Notebook: an antibody Fv against a Se/S carrier protein-like domain

The surface covered by this binder is a mostly polar patch of a putative Se/S carrier protein-like domain from Lachnospiraceae. It is built from a helix rich in charged residues, the glycine-containing loop after it and the strand that follows, with a few residues from an earlier helix. The binder is an antibody Fv, a heavy and a light variable domain. Every structure and every binding outcome described here was computed; none was measured.

Target sequence: MREKKEKLVVSFLTTTQAMAAEKYCQSNQIPGRLIPLPSEISAECGIAWCTGLEEEERICQVIQDGGIQATGIHRVYLYE
Starting design: VH: QVQLVQSGAEVKKPGASVKVSCKASGYTSDTNPGNWVRQAPGQGLEWMGLIFSQIGKINYAQKLQGRVTMTTDTSTSTAYMELRSLRSDDTAVYYCARPDGFIPQIYWGQGTLVTVSS VL: DIQMTQSPSSLSASVGDRVTITCKASQNILNFLGWYQQKPGKAPKRLIYSASILQSGVPSRFSGSGSGTEFTLTISNLQPEDFATYYCQQADSFQQTFGQGTKLEIK

Here is the predicted structure of the unmutated complex.
């Protein structure tokens, strides 16, 4: 039986910002992947960055540093 | 236009507490992390901690753990930093800082001088 | 905590000079380093983030380089308004730290 796990999901204003964030995270060895923006975050179509909760501190620091331009960080239960 | 406005200067005695406020305006959402940084007279910058209120993440500088509390009030777009059990070496200018969230820019408050003297 | 050591502690130079400030990290911080300028009585201003990315609105005479443990801020064609104290900051670890600062004085 598949279980939902709590994941860290980063939302963006534009697809360009989401793709830039993927490149930044890959270049800096921050694990994760692009996913469709979960509906519990927004009804609009979009792309988000999904990673494990263990990356929360790094992601907060990267947003603080301005390495990625996020509109929010969310904890969302998702199937793996 | 993004702006961070901090509360006014304070004079405290050793053992007291101080609570500094930082009111944000011009942000389109309250999802950006907030940093606090202090600078003692004639000294360098010292990071105090980070609060990212949307996910409840708070990280304090280890040196200050147990003496500092950072909070936010999203209804007023205000962040707070409280430092307890003040010592003379806590005399400093205290700054809040937050990123823009849409462009790679960081905004700073004007600073709040806290003087701790007997 | 990651220690950040700047050199030199102070520096005097003339308008038009090229100056270099270095920052060494006690461990690998990849490129998670920022450079800040602070003038007396003012809040710091970020010049560079991610080691080498110039902040919008900062003159192109400022540049950053380096990765891992050693980083350099270079100011070419030094101007009178560049008189300030410069700080590096690591943001790789959960515990952020600043270097001790470099005071740049104009002759």
């Amino acid at each position: 039986m598949r279980e939902k796990k709590e994941k860290l999901v980063v939302s963006f204003l534009t697809t360009t910002q989401a793709m830039a964030a993927e490149k930044y995270c890959q270049s800096n060895q921050i694990p994760g992947r692009l996913i469709p923006l979960p509906s519990e975050i927004s009804a609009e179509c979009g792309i988000a960055w999904c990673t494990g909760l263990e990356e929360e501190e790094r992601i907060c620091q990267v947003i603080q540093d301005g390495g990625i331009q996020a509109t929010g960080i969310h904890r969302v239960y998702l199937y793996e | 236009q993004v702006q961070l406005v901090q509360s006014g200067a304070e004079v405290k005695k050793p053992g007291a507490s101080v609570k500094v406020s930082c009111k944000a305006s011009g942000y389109t959402s309250d999802t950006n992390p907030g940093n606090w940084v202090r600078q003692a007279p004639g000294q360098g910058l010292e990071w105090m901690g980070l609060i990212f209120s949307q996910i409840g993440k708070i990280n304090y500088a280890q040196k200050l753990q147990g003496r500092v509390t950072m909070t936010t009030d999203t209804s007023t777009s205000t962040a707070y930093m409280e430092l307890r059990s003040l010592r003379s070496d806590d005399t400093a200018v205290y700054y809040c800082a937050r990123p823009d969230g849409f462009i790679p820019q960081i905004y700073w408050g004007q600073g709040t001088l806290v003087t701790v003297s007997s | 905590d990651i220690q950040m050591t700047q050199s030199p502690s102070s520096l005097s130079a003339s308008v038009g000079d090229r100056v270099t400030i270095t920052c060494k990290a006690s461990q690998n911080i990849l490129n998670f380093l920022g450079w800040y300028q602070q003038k007396p009585g003012k809040a710091p201003k970020r010049l560079i983030y991610s080691a080498s990315i110039l902040q919008s609105g900062v003159p192109s005479r400022f540049s950053g380089s380096g990765s891992g443990t050693e980083f350099t801020l270079t100011i070419s064609n030094l101007q009178p308004e560049d008189f300030a104290t410069y700080y590096c900051q690591q943001a790789d670890s959960f515990q952020q730290t600043f270097g001790q600062g470099t005071k740049l004085e104009i002759k």

Binder residues carry the prefix H: or L: and are numbered sequentially along each chain, not by an antibody scheme. Residues without a prefix belong to the target. In the starting design, H:Phe52 and H:Ile55 lay against Ile73, and H:Lys57 formed a salt bridge with Glu57. H:Phe102 sat against Leu13 and Thr71. On the light side, L:Phe32 lay among Tyr24, Asn28 and Arg58, while L:Arg46 and L:Asp92 paired with Asp65 and Arg58. Each round below was compared with the working design, the best found up to that point.

Round 1. The edit was L:Ala91Thr, in the third light-chain loop. It ranked higher and became the working design. Alanine had made only slight contact with Gln61; threonine hydrogen-bonded to Asp65 and lay against it. Nearby, H:Leu50 gained contact with Gln64 and L:Phe94 with Gln61. The likely reason is the added hydroxyl, which gives an acidic neighbour a polar partner.

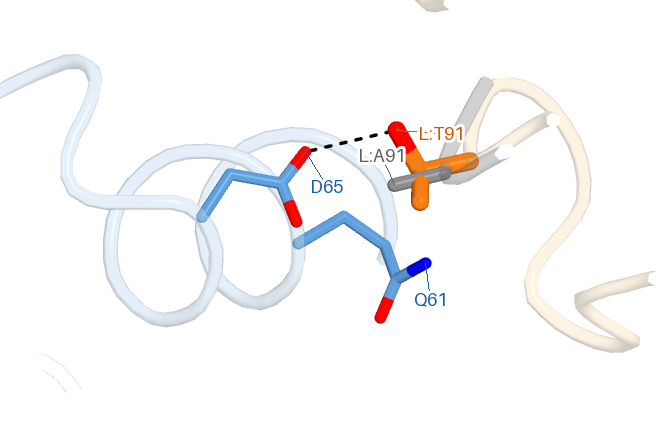
L:Ala91Thr near target Gln61 and Asp65, with the old side chain gray, the new one orange and the target's residues blue. In every panel, a dashed line is a polar contact in that particular model; the text goes by what most predictions agree on, which may be fewer bonds.

Round 2. The edit was L:Phe32Glu, in the first light-chain loop. It was predicted to bind more weakly, so the working design stayed. Phenylalanine had rested on Asn28 and Arg58. Glutamate formed a salt bridge with Arg58 and a hydrogen bond to Tyr24, but its negative charge also came close to Asp65. Repulsion there, along with the lost aromatic surface, probably outweighed the new polar contacts.

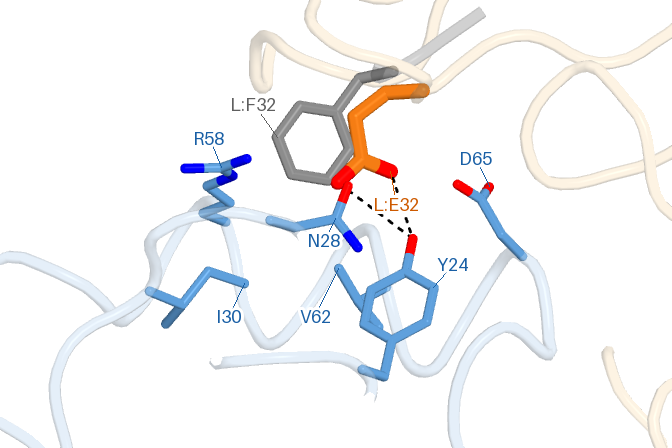
L:Phe32Glu with target residues Tyr24, Asn28, Ile30, Arg58, Val62 and Asp65.

Round 3. Two edits came together, H:Lys57Ile + H:Pro104Leu, in the second and third heavy-chain loops. Predicted affinity fell sharply, and the pair was dropped. H:Lys57 had formed salt bridges with Glu56 and Glu57, and H:Pro104 had touched Gln69. Neither new side chain could be placed reliably, so the contacts do not explain the fall, nor can it be assigned to one edit.

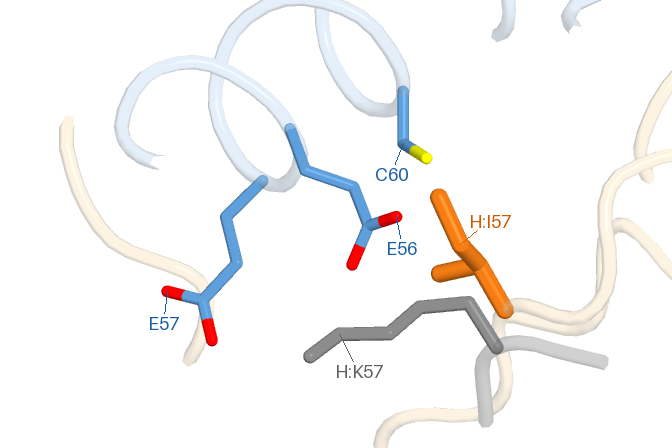
H:Lys57Ile laid onto the earlier design's pose, with target Glu56, Glu57 and Cys60.

Round 4. The edit was L:Gln96His, in the third light-chain loop. It was inferior by the score and was not kept. Glutamine had hydrogen-bonded to Gln61 and lain against it; histidine made only slight contact there. H:Leu50 also lost its contact with Gln64, and L:Phe94 its contact with Gln61. The loss of a well-matched polar pairing is a plausible cause.

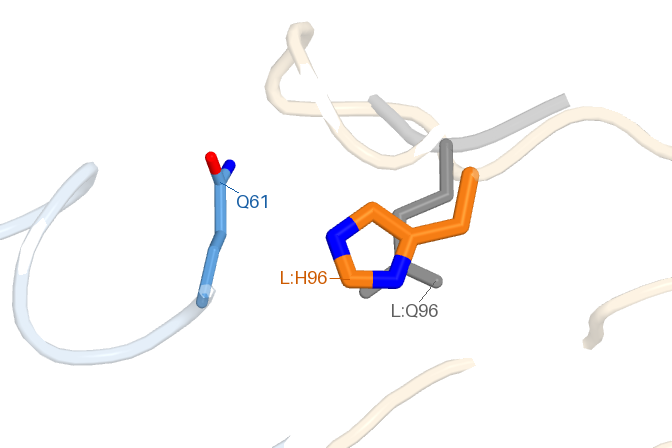
L:Gln96His beside target Gln61.

Round 5. The edit was H:Pro99Ile, in the third heavy-chain loop. It ranked level with the working design, which stayed in place. Both side chains lay against Gln64. H:Pro104 picked up contact with Gly66 and L:Phe32 with Val62, yet these additions brought no predicted gain. One nonpolar side chain appears to have stood in for another.

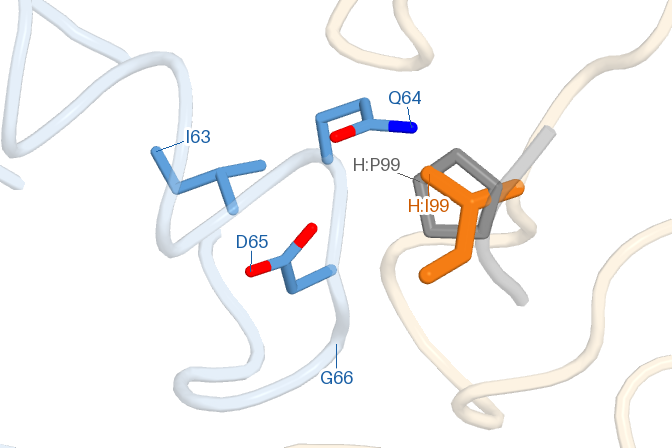
H:Pro99Ile with target residues Ile63, Gln64, Asp65 and Gly66.

Round 6. The edit was H:Gly34Val, in the first heavy-chain loop. The score was essentially unchanged, and the working design was retained. Neither glycine nor valine held a steady contact with the target. H:Lys57 no longer lay against Glu57, though its salt bridge was not listed as lost. With no direct contact at stake, a flat result is unsurprising.

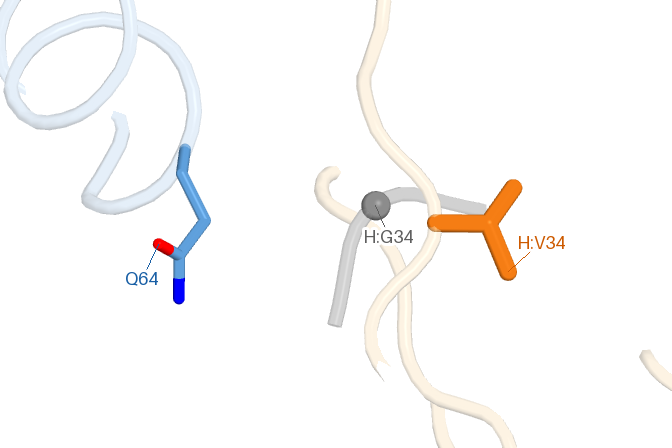
H:Gly34Val and the nearby target residue Gln64.

Round 7. H:Ile55Ser + L:Gln96Ser changed the second heavy-chain loop and the third light-chain loop. The pair underperformed in silico and was set aside. H:Ile55 had packed on Glu56 and Ile73, with its backbone hydrogen-bonded to Arg75; serine held no steady contact. L:Gln96 lost its hydrogen bond to Gln61, and H:Lys57 its salt bridge with Glu57. New contacts from L:Phe32 and L:Asp92 did not make up the difference. Shorter side chains probably left both sites underfilled, but the two effects cannot be separated.

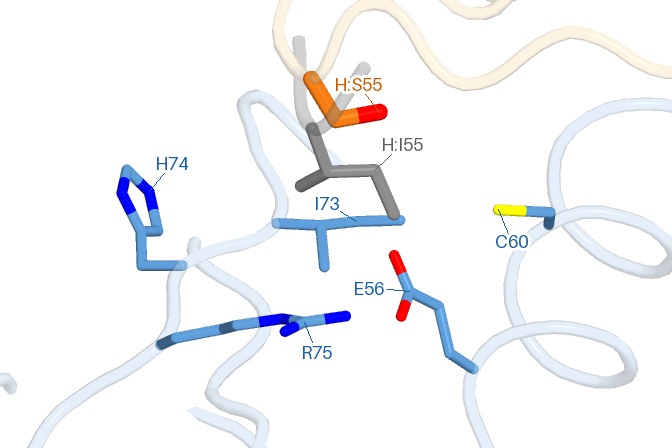
H:Ile55Ser with target residues Glu56, Cys60, Ile73, His74 and Arg75.

Round 8. The edit was L:Ser93Asn, in the third light-chain loop. It matched the working design without improving on it, so nothing was carried forward. The backbone at this position gained a hydrogen bond to Gln61, and that of L:Phe94 gained one to Glu57. Against this, H:Lys57 lost its salt bridge with Glu57. Gains and losses may simply have offset each other.

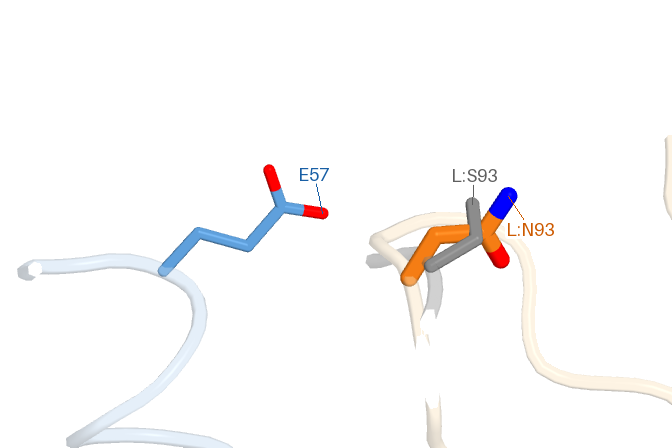
L:Ser93Asn near target Glu57.

Round 9. The edit was L:Thr91Glu, at the position changed in round 1. It ranked far lower, and threonine stayed. Threonine had hydrogen-bonded to Asp65, whereas glutamate had no reliable placement. Its contacts therefore cannot be read directly, but a negative charge placed near Asp65 would be expected to meet repulsion.

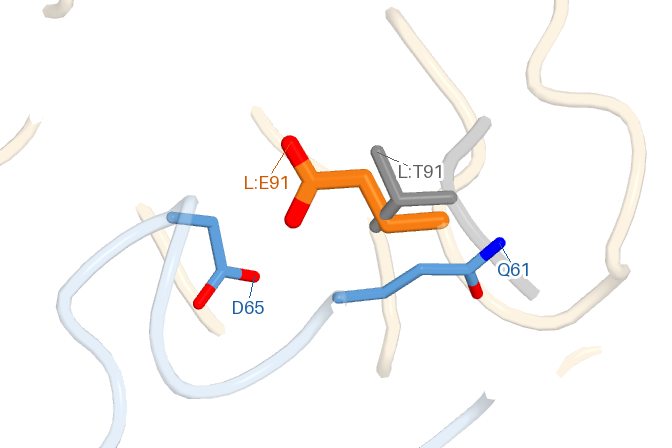
L:Thr91Glu with target Gln61 and Asp65.

Round 10. Four edits were combined: H:Ile55Leu + H:Phe102Val + L:Leu30Tyr + L:Asp92Asn. The predicted affinity neither rose nor fell noticeably, and the working design stood. H:Leu55 kept the packing on Glu56 and Ile73 and the backbone hydrogen bond to Arg75. H:Val102 lost the contact with Leu13 and the backbone bond to Gln17, and L:Asn92 lost the salt bridge with Arg58. L:Tyr30 only grazed Arg58. H:Ser29 gained a hydrogen bond to the backbone of Ala70. The flat total may hide opposing effects.

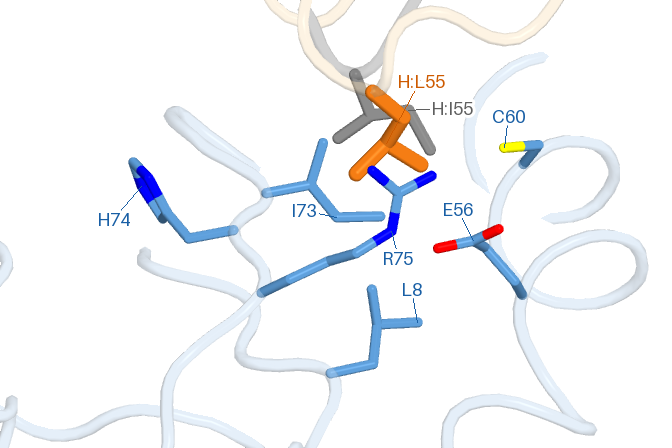
H:Ile55Leu with target residues Leu8, Glu56, Cys60, Ile73, His74 and Arg75.

Round 11. H:Pro33Ile + L:Phe94Lys changed the first heavy-chain loop and the third light-chain loop. The pair outperformed the working design in silico and replaced it. H:Pro33 had held no steady contact; isoleucine packed on Ile63 and Gln64. L:Lys94 kept contact with Glu57 but gave up Gln61. H:Asn59 gained a hydrogen bond to Glu57, and the backbone of H:Gly101 one to that of Ala70. Extra nonpolar contact and a positive charge near an acid both fit the gain, though neither edit was tested alone.

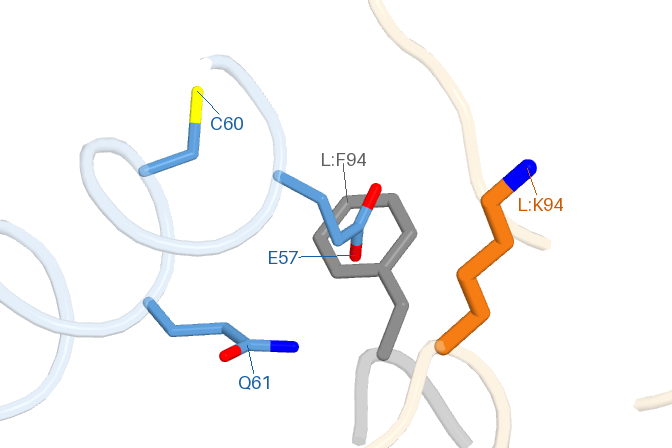
L:Phe94Lys with target residues Glu57, Cys60 and Gln61.

Round 12. Four edits were made together: H:Ser53Pro + H:Lys57Ile + L:Leu30Gly + L:Gln96Asn. The combination was predicted to bind more tightly and was carried forward. H:Ile57 gave up the salt bridge with Glu57 but packed on Glu56, Glu57 and Cys60. L:Asn96 kept the hydrogen bond to Gln64 that glutamine had made. Positions H:53 and L:30 held no steady contact afterwards. L:Phe32 gained contact with Asp65, and L:Thr91 with Gln64. Nonpolar packing may have compensated for the lost charge pair, but the credit cannot be divided.

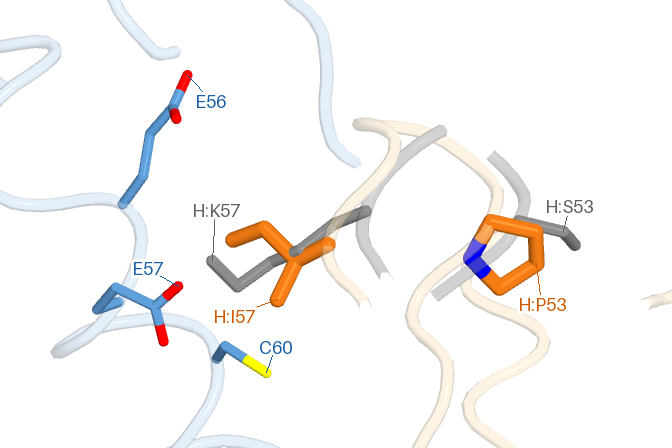
H:Lys57Ile and H:Ser53Pro with target residues Glu56, Glu57 and Cys60.

Round 13. The edit was H:Pro99Ala, in the third heavy-chain loop. It proved superior by the score and joined the working design. Proline and alanine alike made only light contact with Ile63 and Gln64. The changes lay elsewhere: H:Thr31 gained a hydrogen bond to the backbone of Thr71, H:Ile33 reached Cys60, and the backbone of H:Phe102 bonded to Gln69. Some contacts from H:Asp30, H:Thr31 and H:Gln54 were lost. The smaller side chain may have let its neighbours settle differently.

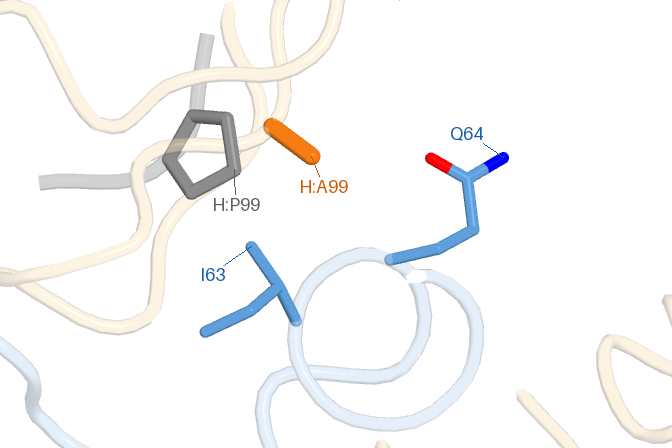
H:Pro99Ala with target Ile63 and Gln64.

Round 14. The edits were H:Asn35Lys + L:Ser50Gly + L:Asp92Thr + L:Ser93Ala. Predicted affinity dropped by a large margin, and all four were discarded. H:Lys35 kept the hydrogen bond to Gln64. L:Gly50 retained its backbone bond to Asp65 but lost the one made by serine's side chain, and L:Thr92 lost the salt bridge with Arg58. L:Asn96 also let go of Gln64. Lost polar contacts are a reasonable suspect, though no single edit can be blamed.

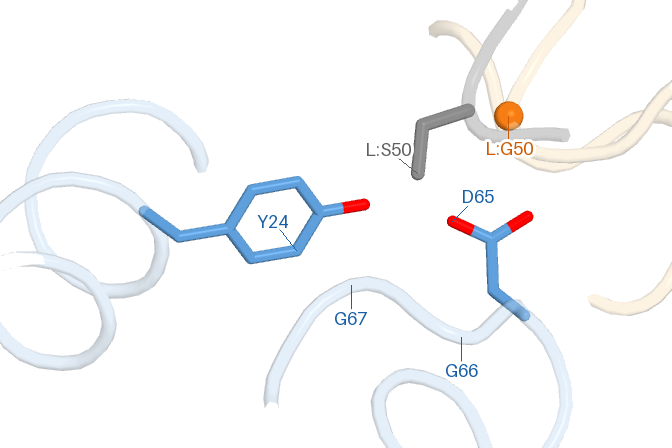
L:Ser50Gly with target residues Tyr24, Asp65, Gly66 and Gly67.

Round 15. The edit was L:Thr91Ser. It scored on a par with the working design, which was left unchanged. Threonine had packed on Gln64; serine touched Gln61, Gln64 and Asp65 only lightly, and L:Phe32 lost contact with Gln61. The two side chains are both small and carry a hydroxyl, which may be why the exchange mattered so little.

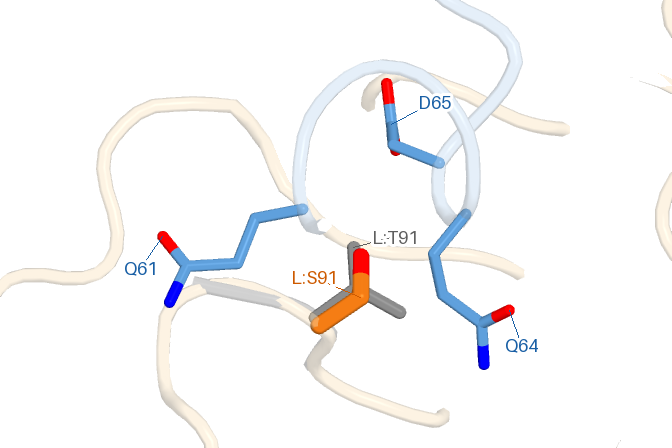
L:Thr91Ser with target residues Gln61, Gln64 and Asp65.

Round 16. The edit was L:Asp92Ala, in the third light-chain loop. No meaningful shift in rank followed, and aspartate was kept. The salt bridge and the backbone hydrogen bond to Arg58 both disappeared, leaving alanine in slight contact with Gln61. L:Asn31 and L:Ser50 each gained a hydrogen bond to Tyr24, which may have balanced the loss.

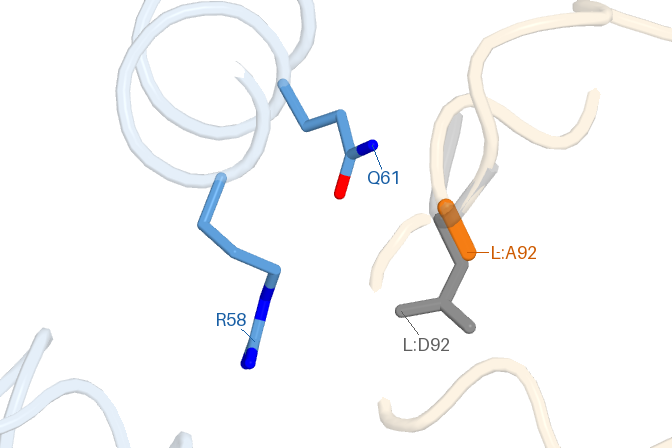
L:Asp92Ala with target Arg58 and Gln61.

Round 17. The edit was H:Ala99His, at the position changed in round 13. It ranked lower, and alanine remained. Histidine packed on Gln64 and hydrogen-bonded to its backbone, so the local contacts actually grew. Meanwhile L:Arg46 lost its hydrogen bond to the backbone of Asp65. The larger side chain may have disturbed its surroundings, but the contacts do not settle the matter.

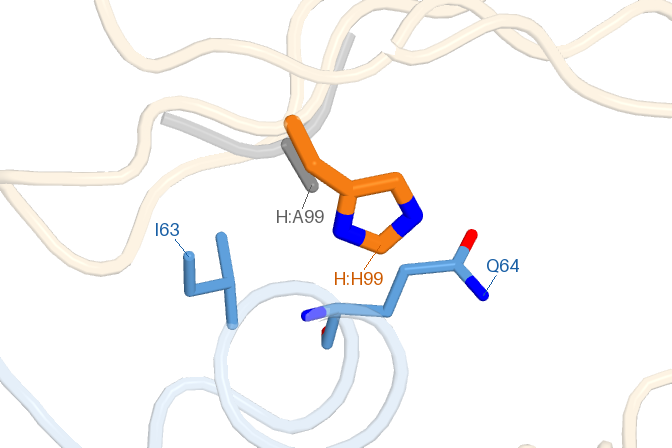
H:Ala99His with target Ile63 and Gln64.

Round 18. The edits were H:Ser29Thr + L:Phe32Ile + L:Tyr49Phe + L:Ser50Arg. The set was predicted to bind far more weakly and was rejected. L:Phe32 had touched Tyr24, Asn28, Arg58, Gln61, Val62 and Asp65; isoleucine kept only Asp65. L:Arg50 packed on Tyr24 and Gly67 but lost serine's hydrogen bonds to Asp65. L:Phe49 still lay against Gly66, and H:Thr29 only skimmed Thr71. The lost aromatic surface is a likely contributor, not a proven one, since the edits came together.

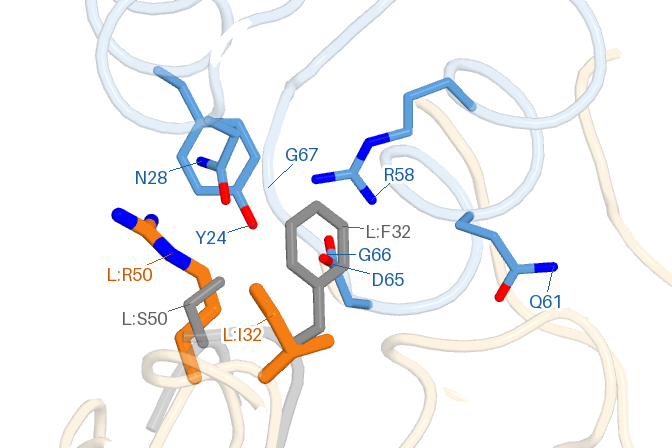
L:Phe32Ile and L:Ser50Arg with target residues Tyr24, Asn28, Arg58, Gln61, Asp65, Gly66 and Gly67.

The best design overall was therefore the working design left by round 13. It ranked far above the starting design, and its interface was modelled with confidence.

Final design: VH: QVQLVQSGAEVKKPGASVKVSCKASGYTSDTNIGNWVRQAPGQGLEWMGLIFPQIGIINYAQKLQGRVTMTTDTSTSTAYMELRSLRSDDTAVYYCARADGFIPQIYWGQGTLVTVSS VL: DIQMTQSPSSLSASVGDRVTITCKASQNIGNFLGWYQQKPGKAPKRLIYSASILQSGVPSRFSGSGSGTEFTLTISNLQPEDFATYYCQQTDSKQNTFGQGTKLEIK

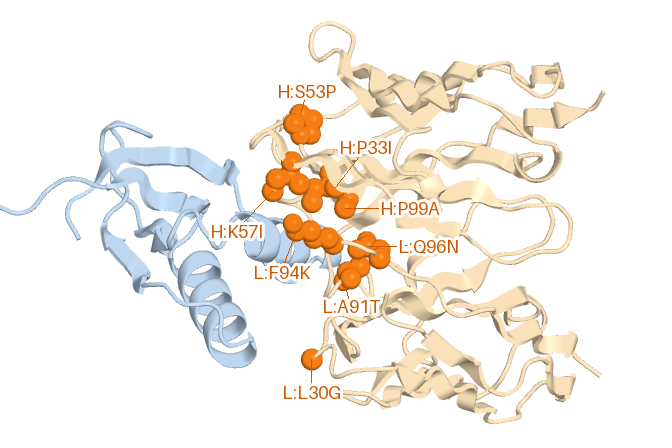
The whole final complex, with the target pale blue, the binder pale orange and the side chains that differ from the start shown as orange spheres.

What this target wants from a binder, as far as the predictions favor, is nonpolar packing along the helix and strand, with small polar groups around Asp65 and Gln64. At L:32, a broad aromatic is favored: glutamate ranked lower, and isoleucine appeared in a set that fell sharply. At L:91, a small side chain with a hydroxyl is favored; threonine beat alanine, serine matched threonine, and glutamate did badly. L:96 favors an amide, glutamine or asparagine, over histidine and probably over serine. L:50 is best left as serine, although glycine and arginine were tried only within larger sets.

On the heavy chain, H:55 favors isoleucine or leucine; serine there was part of a weaker pair. H:33 appears to welcome isoleucine, and L:94 lysine near Glu57, but those two arrived together. H:57 depends on context: isoleucine appeared in both a poor pair and a successful set. H:99 favors alanine, with histidine ranking lower. H:Phe52, which packs on Cys60, Ile63 and Ile73 in the final model, was never varied, so its importance is inferred from contacts alone.

The salt bridge from L:Asp92 to Arg58 looks dispensable, since alanine there changed little, and H:34 and L:93 tolerated the single edits tried. The clearest thing to avoid is new negative charge near Asp65. A new contact is also no guarantee of a better rank: histidine at H:99 gained contacts and still fell behind.